The target is the malonate decarboxylase acyl carrier protein from bacteria.

Target sequence: METLNFKYAATKKISNRAHVGVVGSGDLEVLMEPSNDNFATVVIRTRFDGYKEIWKNILDEFFSTNAVAASFEINDFGATPGMVSMRLFQALEVSENE

Starting nanobody, numbered sequentially along its chain: QVQLVESGGGLVQAGDSLRLACAASGINFILTTMGWFRQAPGKEREYIARIKPVTRKAYYADSVKGRYTISRDNAKNTAYLQMNSLKPEDTANYYCAATRRLLGATRVGDYDYWGQGTQVTVSS

Structure prediction before any mutation:
């Protein structure tokens, strides 16, 4: 088990929190809270050690086009990279009220 | 190489319906926001609709709300625009567009990839 921390500059604001995903094998839970600063902060609690570079690659890609000012708490239960990306997209999608 | 190809345009009568399709290749369609824009002669390109990749929630400009429906088929990498109760004012070149951006994708500058357009002409 390890805890990972990442930080990204943010260019967009959001107004709504999001809580997506499930506690279960092959999935993850994402809690996203709007922030008042110009950063995205990500805290990851994962059951598996040694995957920091994979996490970095996924987050780098996500924030390259979706750099929102928010705090993300991620609890990982063995999700694939594809599932991680989908849950991040889902969290941001549900935060937009239009 | 990203390619968006629109189809389904043509000449129709006022009151008719028409369905446009946009076939996408070279992108990860299941994580891509798809949008439709139109441009009438002498006017700027106008946002029509967009559809989110994961939730598939659809959003519309007020000018077409209630008459147009955007949808997507992720198995075919294709987005659709169903246009009902067409009016001569709907005459325009219709463009499919794509972006990985999720928030505020209502402006031309928010979209990274564009199709060549398909002409819709509505006669009275």
């Amino acid at each position: 088990m390890e805890t990972l921390n990442f930080k990204y500059a943010a260019t967009k604001k959001i107004s709504n929190r999001a809580h997506v995903g499930v506690v279960g094998s092959g999935d993850l839970e994402v809690l996203m809270e709007p922030s008042n600063d110009n950063f995205a902060t990500v805290v990851i609690r994962t059951r598996f050690d040694g995957y920091k570079e994979i996490w970095k690659n996924i987050l780098d890609e996500f924030f390259s086009t979706n750099a929102v000012a928010a705090s993300f708490e991620i609890n990982d239960f063995g999700a694939t990279p594809g599932m991680v990306s989908m849950r991040l997209f889902q969290a941001l999608e549900v935060s937009e009220n239009e | 190489q990203v390619q968006l190809v629109e189809s389904g345009g043509g000449l129709v009568q006022a009151g008719d319906s028409l369905r446009l399709a946009c076939a996408a290749s070279g992108i990860n369609f299941i994580l891509t926001t798809m949008g439709w824009f139109r441009q009438a002669p002498g006017k700027e390109r106008e946002y029509i609709a967009r559809i989110k990749p994961v939730t598939r929630k659809a959003y519309y400009a007020d000018s077409v709300k209630g008459r147009y429906t955007i949808s997507r088929d992720n198995a075919k990498n294709t987005a659709y625009l169903q246009m009902n109760s067409l009016k001569p004012e709907d005459t325009a070149n219709y463009y499919c567009a794509a972006t990985r951006r999720l928030l505020g994708a209502t402006r031309v500058g928010d979209y990274d990839y564009w199709g060549q357009g398909t002409q819709v002409t509505v006669s009275s």

All structures and binding effects described here were computed, and none was measured.

The first round made Leu31→Tyr/Arg100→Ala in the binder, and predicted affinity decreased. In CDR1, Leu31 had rested against the target's Phe89. Tyrosine kept that contact, reached Ser85 and Met86, and hydrogen-bonded to the backbone of Gly82. In CDR3, alanine preserved contact with target Thr65 and a backbone hydrogen bond to Asn66, but lost the salt bridge from Arg100 to Glu61. That loss may have outweighed the new contacts, although the two mutations were not separated.

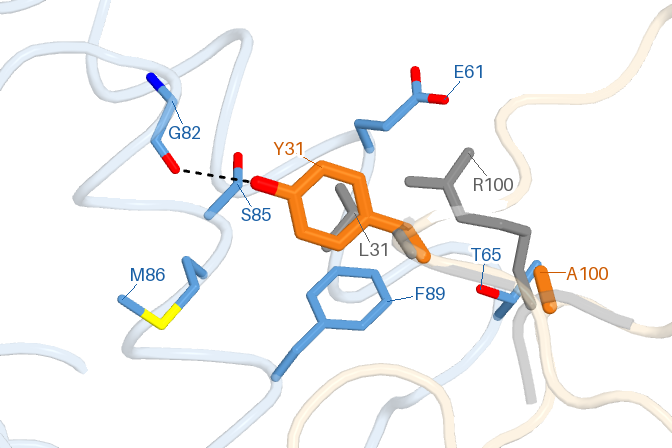
Leu31→Tyr/Arg100→Ala near target Glu61, Thr65, Gly82 and Phe89, with old side chains in gray, new ones in orange and target residues in blue. Only one of the repeated predictions is pictured each time, with dashes for its possible hydrogen bonds; the text follows the consensus of the predictions, so the two can differ.

Next came Arg50→His/Thr55→Lys, both in CDR2, and the model judged the design far less likely to bind. Arg50 had formed a salt bridge with target Glu96, while Thr55 had lain against Glu93 and hydrogen-bonded to it. The mutant could not be placed reliably on the target, so its contacts are unknown. Histidine is short and mostly uncharged, and lysine lacks threonine's hydroxyl, so either could have disturbed these interactions.

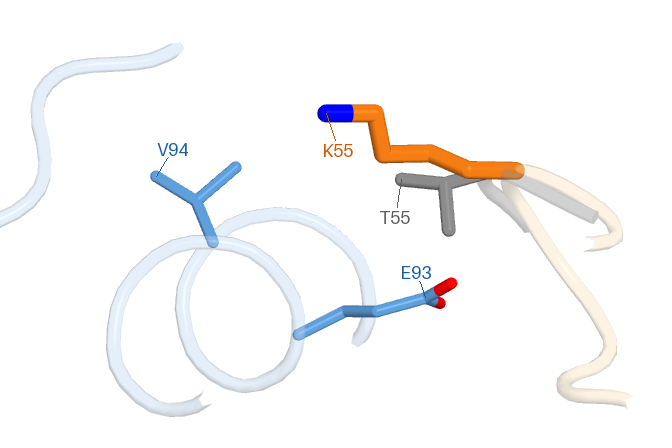
Thr55→Lys beside target Glu93 and Val94.

For Thr55→Arg/Tyr59→Asn, the predicted effect was negative. Arg55 retained the backbone hydrogen bond to target Glu93 and reached Val94, but lost threonine's side-chain hydrogen bond. Tyr59, also in CDR2, had leaned on target Glu98, whereas asparagine found no lasting partner. Although the binder's Lys57 now met Glu98, the Arg50 salt bridge disappeared, as did the contacts of Pro53 with Glu93 and Arg100 with Thr65. Adding positive charge near an acidic surface was evidently not enough.

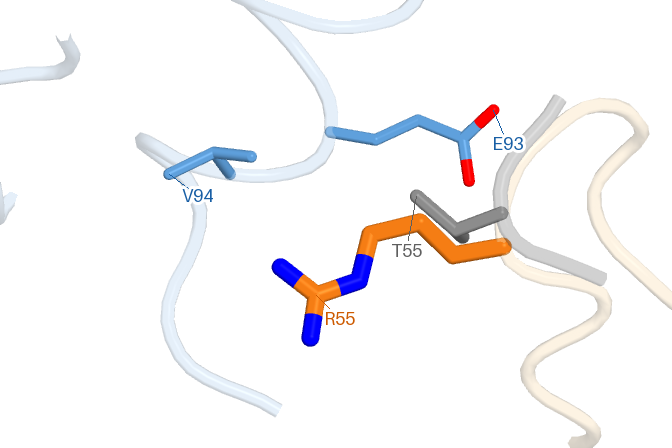
Thr55→Arg with target Glu93 and Val94.

Arg50→Ser/Gly104→Ser was expected to reduce affinity sharply. Both original residues had engaged target Glu96, Arg50 through its charge and Gly104 in CDR3 through a backbone hydrogen bond. Again no dependable bound arrangement emerged. Serine cannot replace a salt bridge, and even its small side chain might crowd a site occupied by glycine, but the blame could not be divided.

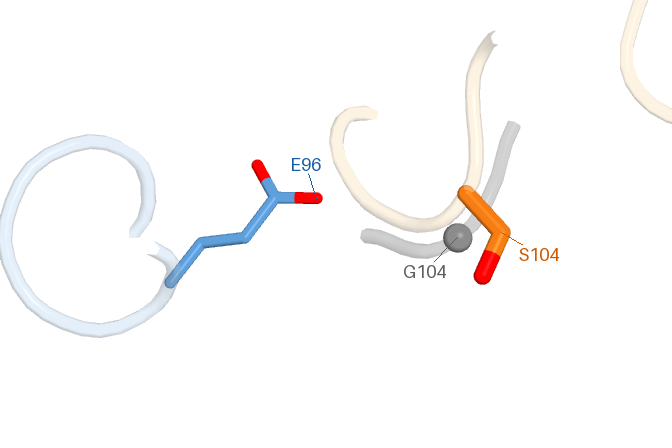
Gly104→Ser next to target Glu96.

With Leu102→Ser alone, predicted affinity stayed about the same, and the starting design remained the running best. This CDR3 leucine had nestled among target Asn66, Phe89, Leu92 and Glu93. Serine kept only the Leu92 contact and the backbone hydrogen bond to Asn66, while the binder's Leu103 lost touch with Leu92. The contacts do not explain why shedding so much packing cost so little.

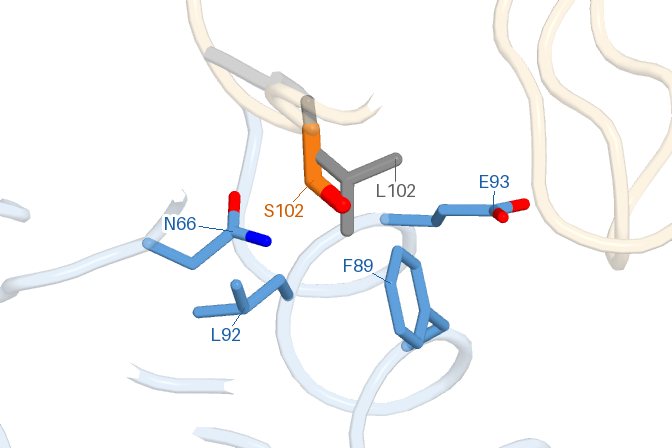
Leu102→Ser among target Asn66, Phe89, Leu92 and Glu93.

The following round combined Leu31→Arg/Leu102→Ile, and predicted affinity increased. Arg31 kept the contact with target Phe89, extended along Ser85 and Met86, and hydrogen-bonded to Ser85 and the Gly82 backbone. Arginine can lay its hydrocarbon stem on a surface while its tip seeks polar partners. Ile102 reproduced leucine's contacts, though its branching may have altered the fit. Neither mutation could be credited alone, and both were carried into the new running best.

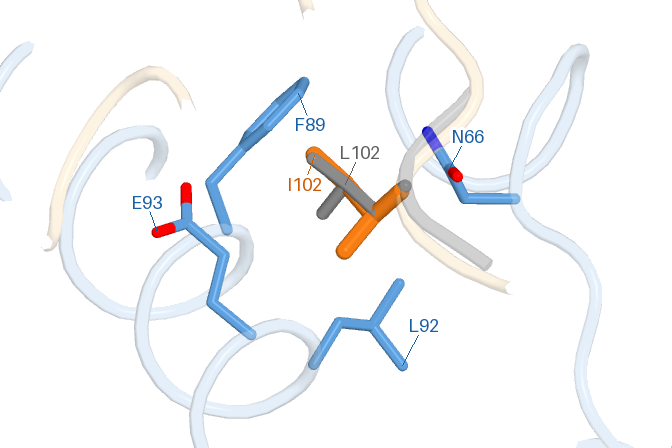
Leu102→Ile surrounded by target Asn66, Phe89, Leu92 and Glu93.

Thr55→Ser made the design less likely to bind, by the model. Serine preserved both the backbone and side-chain hydrogen bonds to target Glu93, but no longer fitted closely against it. The two amino acids differ only by a methyl group, so that group probably supplied useful packing or held the hydroxyl in position.

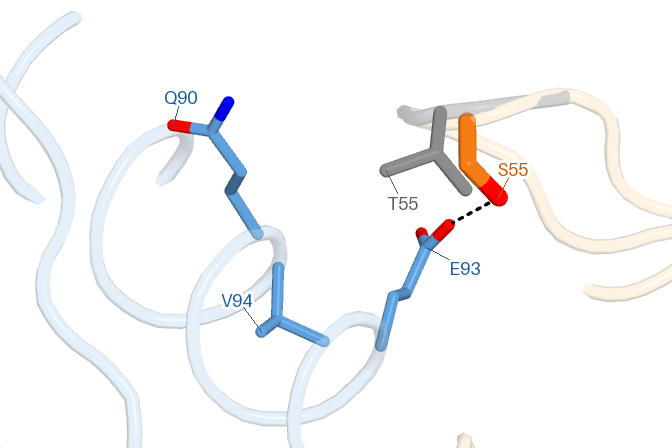
Thr55→Ser near target Gln90, Glu93 and Val94.

The predicted effect of Pro53→Tyr/Arg101→Lys was negative. Pro53 in CDR2 had sat against target Glu93. Tyrosine instead met Phe89 with its side chain and hydrogen-bonded to Glu93 through its backbone, while the binder's Arg31 lost Met86. In CDR3, Arg101 had been close to the like-charged target Lys12, whereas lysine only grazed Thr65 and Asn66. Losing proline's rigidity, or crowding Arg31, may have cost more than easing that repulsion gained.

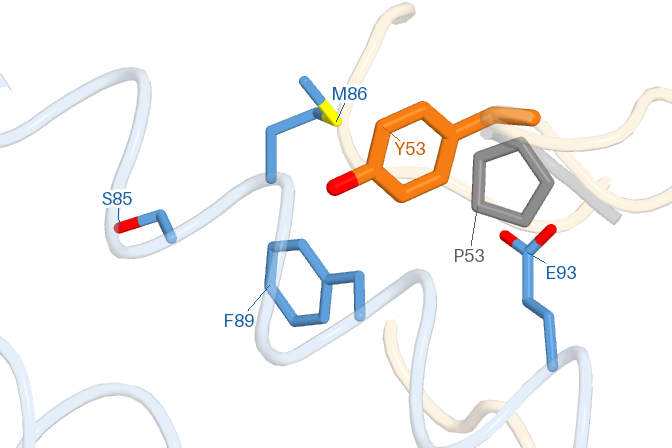
Pro53→Tyr with target Met86, Phe89 and Glu93.

Lys52→Tyr/Arg100→Leu left predicted affinity essentially unchanged, and neither mutation was retained. Lys52 in CDR2 had touched target Glu93 and formed a salt bridge with Glu96. Tyrosine lay against both glutamates and hydrogen-bonded to Glu96. Leu100, like alanine earlier, held on to Thr65 and Asn66 but could not pair with Glu61. The binder also lost the packing of Ile102 against Asn66 and the hydrogen bond from Gly104 to Glu96. A level result from a pair can conceal opposing effects.

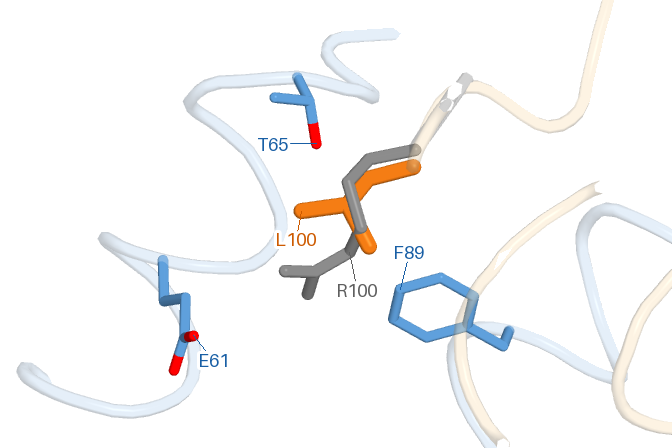
Arg100→Leu near target Glu61, Thr65 and Phe89.

After Pro53→Lys/Lys57→Asn, the modelled design was much less likely to bind. Pro53 had contacted target Glu93, while Lys57, further along CDR2, had only brushed Glu98. The predicted complex was too uncertain for new contacts to be read. This was another setback involving the proline, consistent with a role in shaping the loop, though it was never replaced alone.

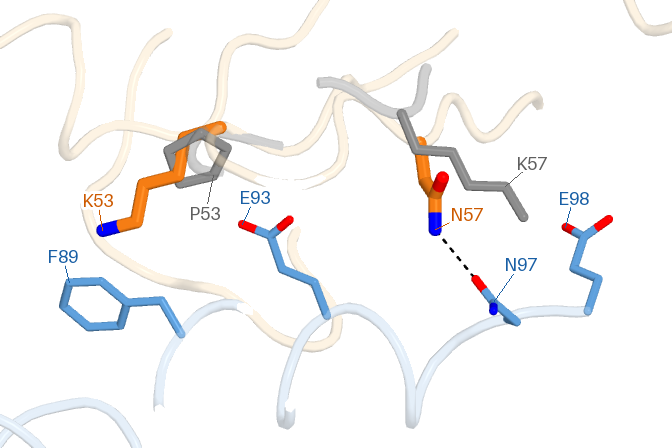
Pro53→Lys/Lys57→Asn with target Phe89, Glu93, Asn97 and Glu98.

Thr55→Arg/Arg56→His brought a large decrease in predicted affinity. As before, Arg55 touched target Glu93 and Val94 and kept the backbone hydrogen bond, but lacked the one from threonine's hydroxyl. The binder's Pro53 again lost Glu93. Position 56 in CDR2 had only marginal contact with Glu93 as either residue. The repeated pattern suggested that a long side chain at 55 unsettled the loop, although His56 may have contributed.

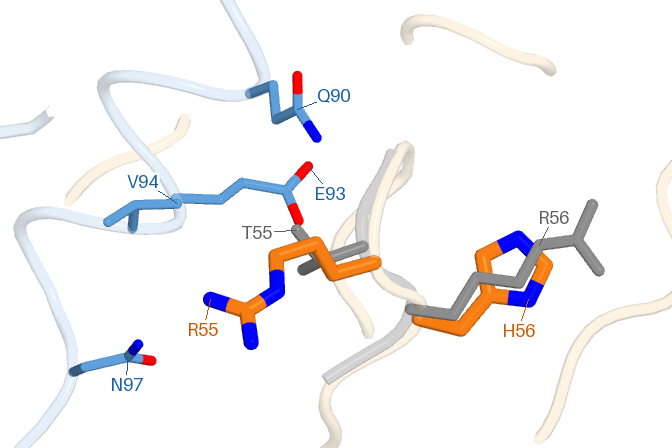
Thr55→Arg/Arg56→His near target Gln90, Glu93, Val94 and Asn97.

Lys52→Tyr then returned on its own and was expected to enhance affinity, so it joined the running best. Tyrosine again exchanged the salt bridge to target Glu96 for a hydrogen bond and lay against both Glu93 and Glu96. The binder's Tyr59 gained contact with Glu96 and Arg101 no longer sat near target Lys12, though Ile102 lost its packing against Asn66. The ring probably covered the glutamates' hydrocarbon portions better while Arg50 still supplied a countercharge. Comparison with the earlier pair implied that Arg100→Leu had cancelled this benefit.

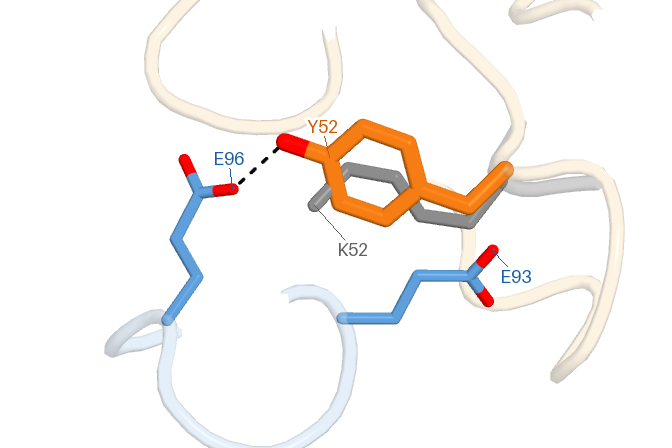
Lys52→Tyr beside target Glu93 and Glu96.

Predicted affinity decreased with Arg50→Ser/Tyr59→Lys. Ser50 made no persistent contact, and Lys59 took over the salt bridge to target Glu96. That sacrificed tyrosine's packing against Glu96 and Glu98 and its hydrogen bond to the Glu96 backbone. The binder's Leu103 also traded target Leu92 for Val68, and Arg101 approached Lys12 again. Relocating the salt bridge apparently could not replace what arginine and tyrosine had provided together.

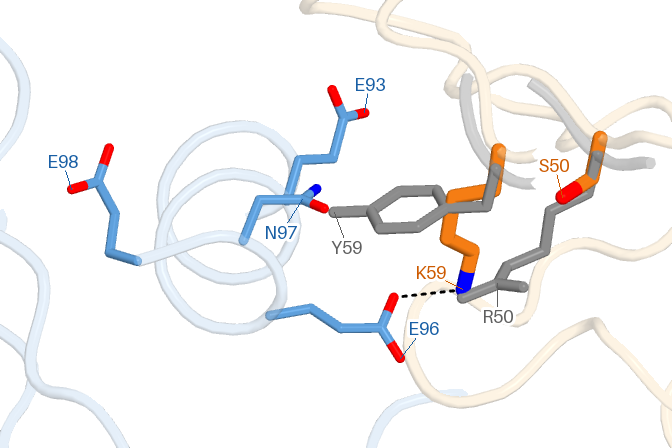
Arg50→Ser/Tyr59→Lys with target Glu93, Glu96, Asn97 and Glu98.

For Val54→Leu, the predicted effect was strongly negative. This CDR2 valine had fitted against Met86, Gln90 and Glu93 on a target helix, with a backbone hydrogen bond to Glu93. Leucine kept all of that and added Phe89. Elsewhere, however, the binder's Arg31 lost Phe89, Tyr59 lost its packing against Glu96, the Arg100 salt bridge to Glu61 broke, and Arg101 neared Lys12. The longer side chain probably shifted the whole binder, so a local gain came with widespread losses.

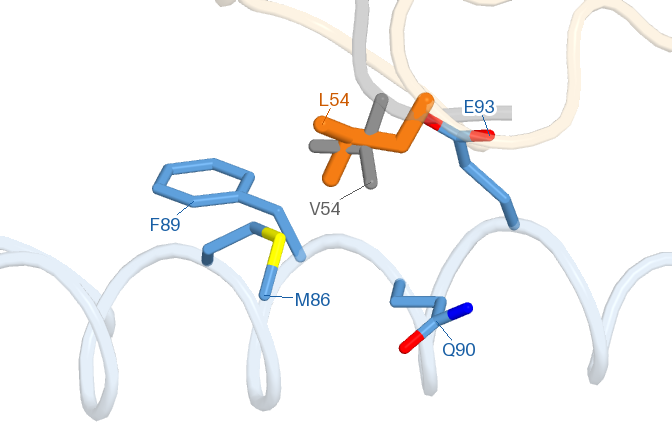
Val54→Leu against target Met86, Phe89, Gln90 and Glu93.

Arg31→Leu/Arg56→Gly made the design more likely to bind, by the model, and it became the running best. The restored leucine touched target Ser85 and Phe89, giving up arginine's hydrogen bonds and its contact with Met86. Gly56, like the arginine before it, scarcely met Glu93. New hydrogen bonds appeared elsewhere, from the binder's Lys57 to the Glu93 backbone, from Tyr59 to the Asn97 backbone, and from the Leu103 backbone to Glu96. Glycine may have let CDR2 settle closer, but its effect was not isolated. Arg31 was clearly dispensable in this setting.

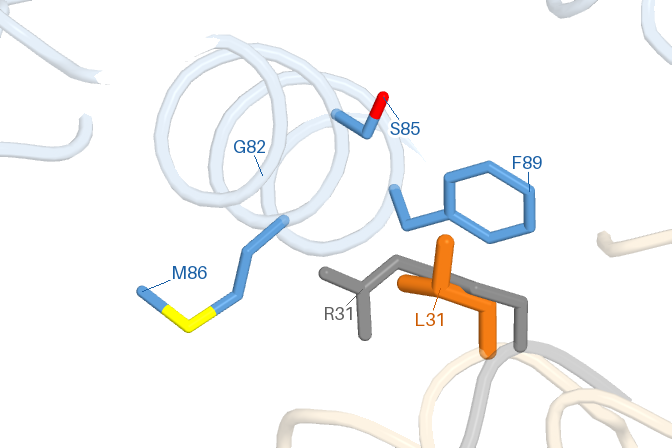
Arg31→Leu near target Gly82, Ser85, Met86 and Phe89.

Leu31→Phe/Arg101→Ser was expected to reduce affinity. Phenylalanine added target Met86 to leucine's contacts, and Ser101 hydrogen-bonded to Lys12, whereas arginine had only skimmed Thr65 and Asn66. However, the binder's Lys57 and Tyr59 lost their new hydrogen bonds, and Leu103 lost contact with Lys12. As with Tyr31, an aromatic ring here accompanied a poorer prediction, but each time a second mutation clouded the cause.

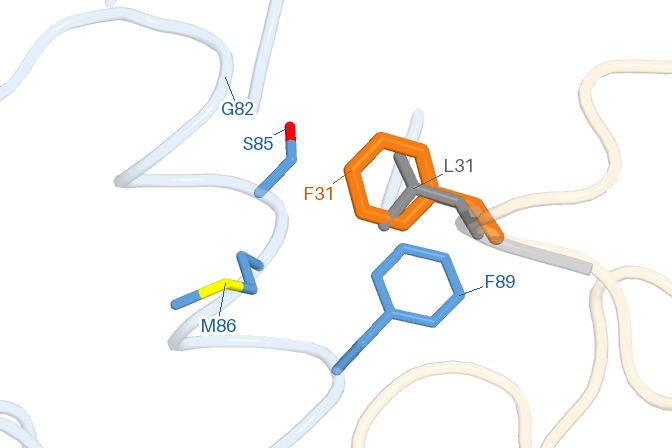
Leu31→Phe beside target Gly82, Ser85, Met86 and Phe89.

The best design overall carried Lys52→Tyr/Arg56→Gly/Leu102→Ile, with position 31 back at leucine. Its predicted affinity was far higher than that of the starting nanobody, and its interface was modelled with confidence.

Final sequence: QVQLVESGGGLVQAGDSLRLACAASGINFILTTMGWFRQAPGKEREYIARIYPVTGKAYYADSVKGRYTISRDNAKNTAYLQMNSLKPEDTANYYCAATRRILGATRVGDYDYWGQGTQVTVSS

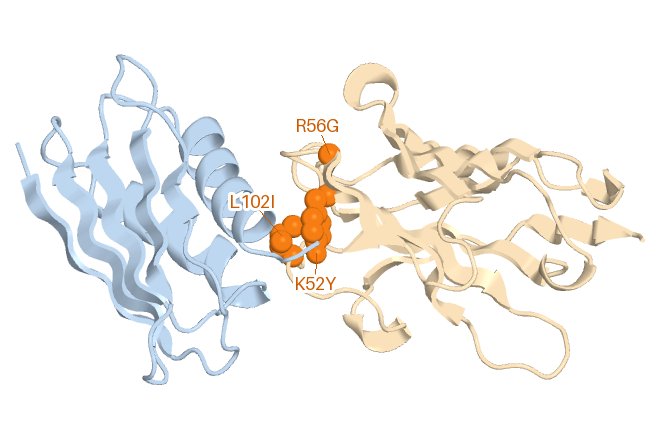
The whole final complex, with the target in pale blue, the binder in pale orange and the side chains that differ from the start as orange spheres.

For this target, the predictions favored a close fit around the helix bearing Phe89 and Glu93 and the acidic tail that follows it. At target Glu93, the preferred binder residues were a compact Val54 and a Thr55 offering both hydroxyl and methyl, with Pro53 alongside. Around target Glu96, they were a positive Arg50, tyrosines at 52 and 59 for packing and hydrogen bonding, and the backbones of Leu103 and Gly104. Lys57 added hydrogen bonds to the target backbone, next to a glycine at 56. In CDR3, the predictions favored Arg100 for its pairing with target Glu61. Aliphatic side chains at binder positions 31, 102 and 103 covered target Phe89 and Leu92, although 102 tolerated serine.

The clearest things to avoid were lengthening binder position 54, trimming 55 to serine and removing the charge at 100. Replacing Arg50 or Pro53, or putting a long basic residue at 55 or an aromatic one at 31, was also disfavored, though only ever in paired mutations. Throughout, the predictions favored keeping the whole interface seated over gaining an extra contact at the mutated site.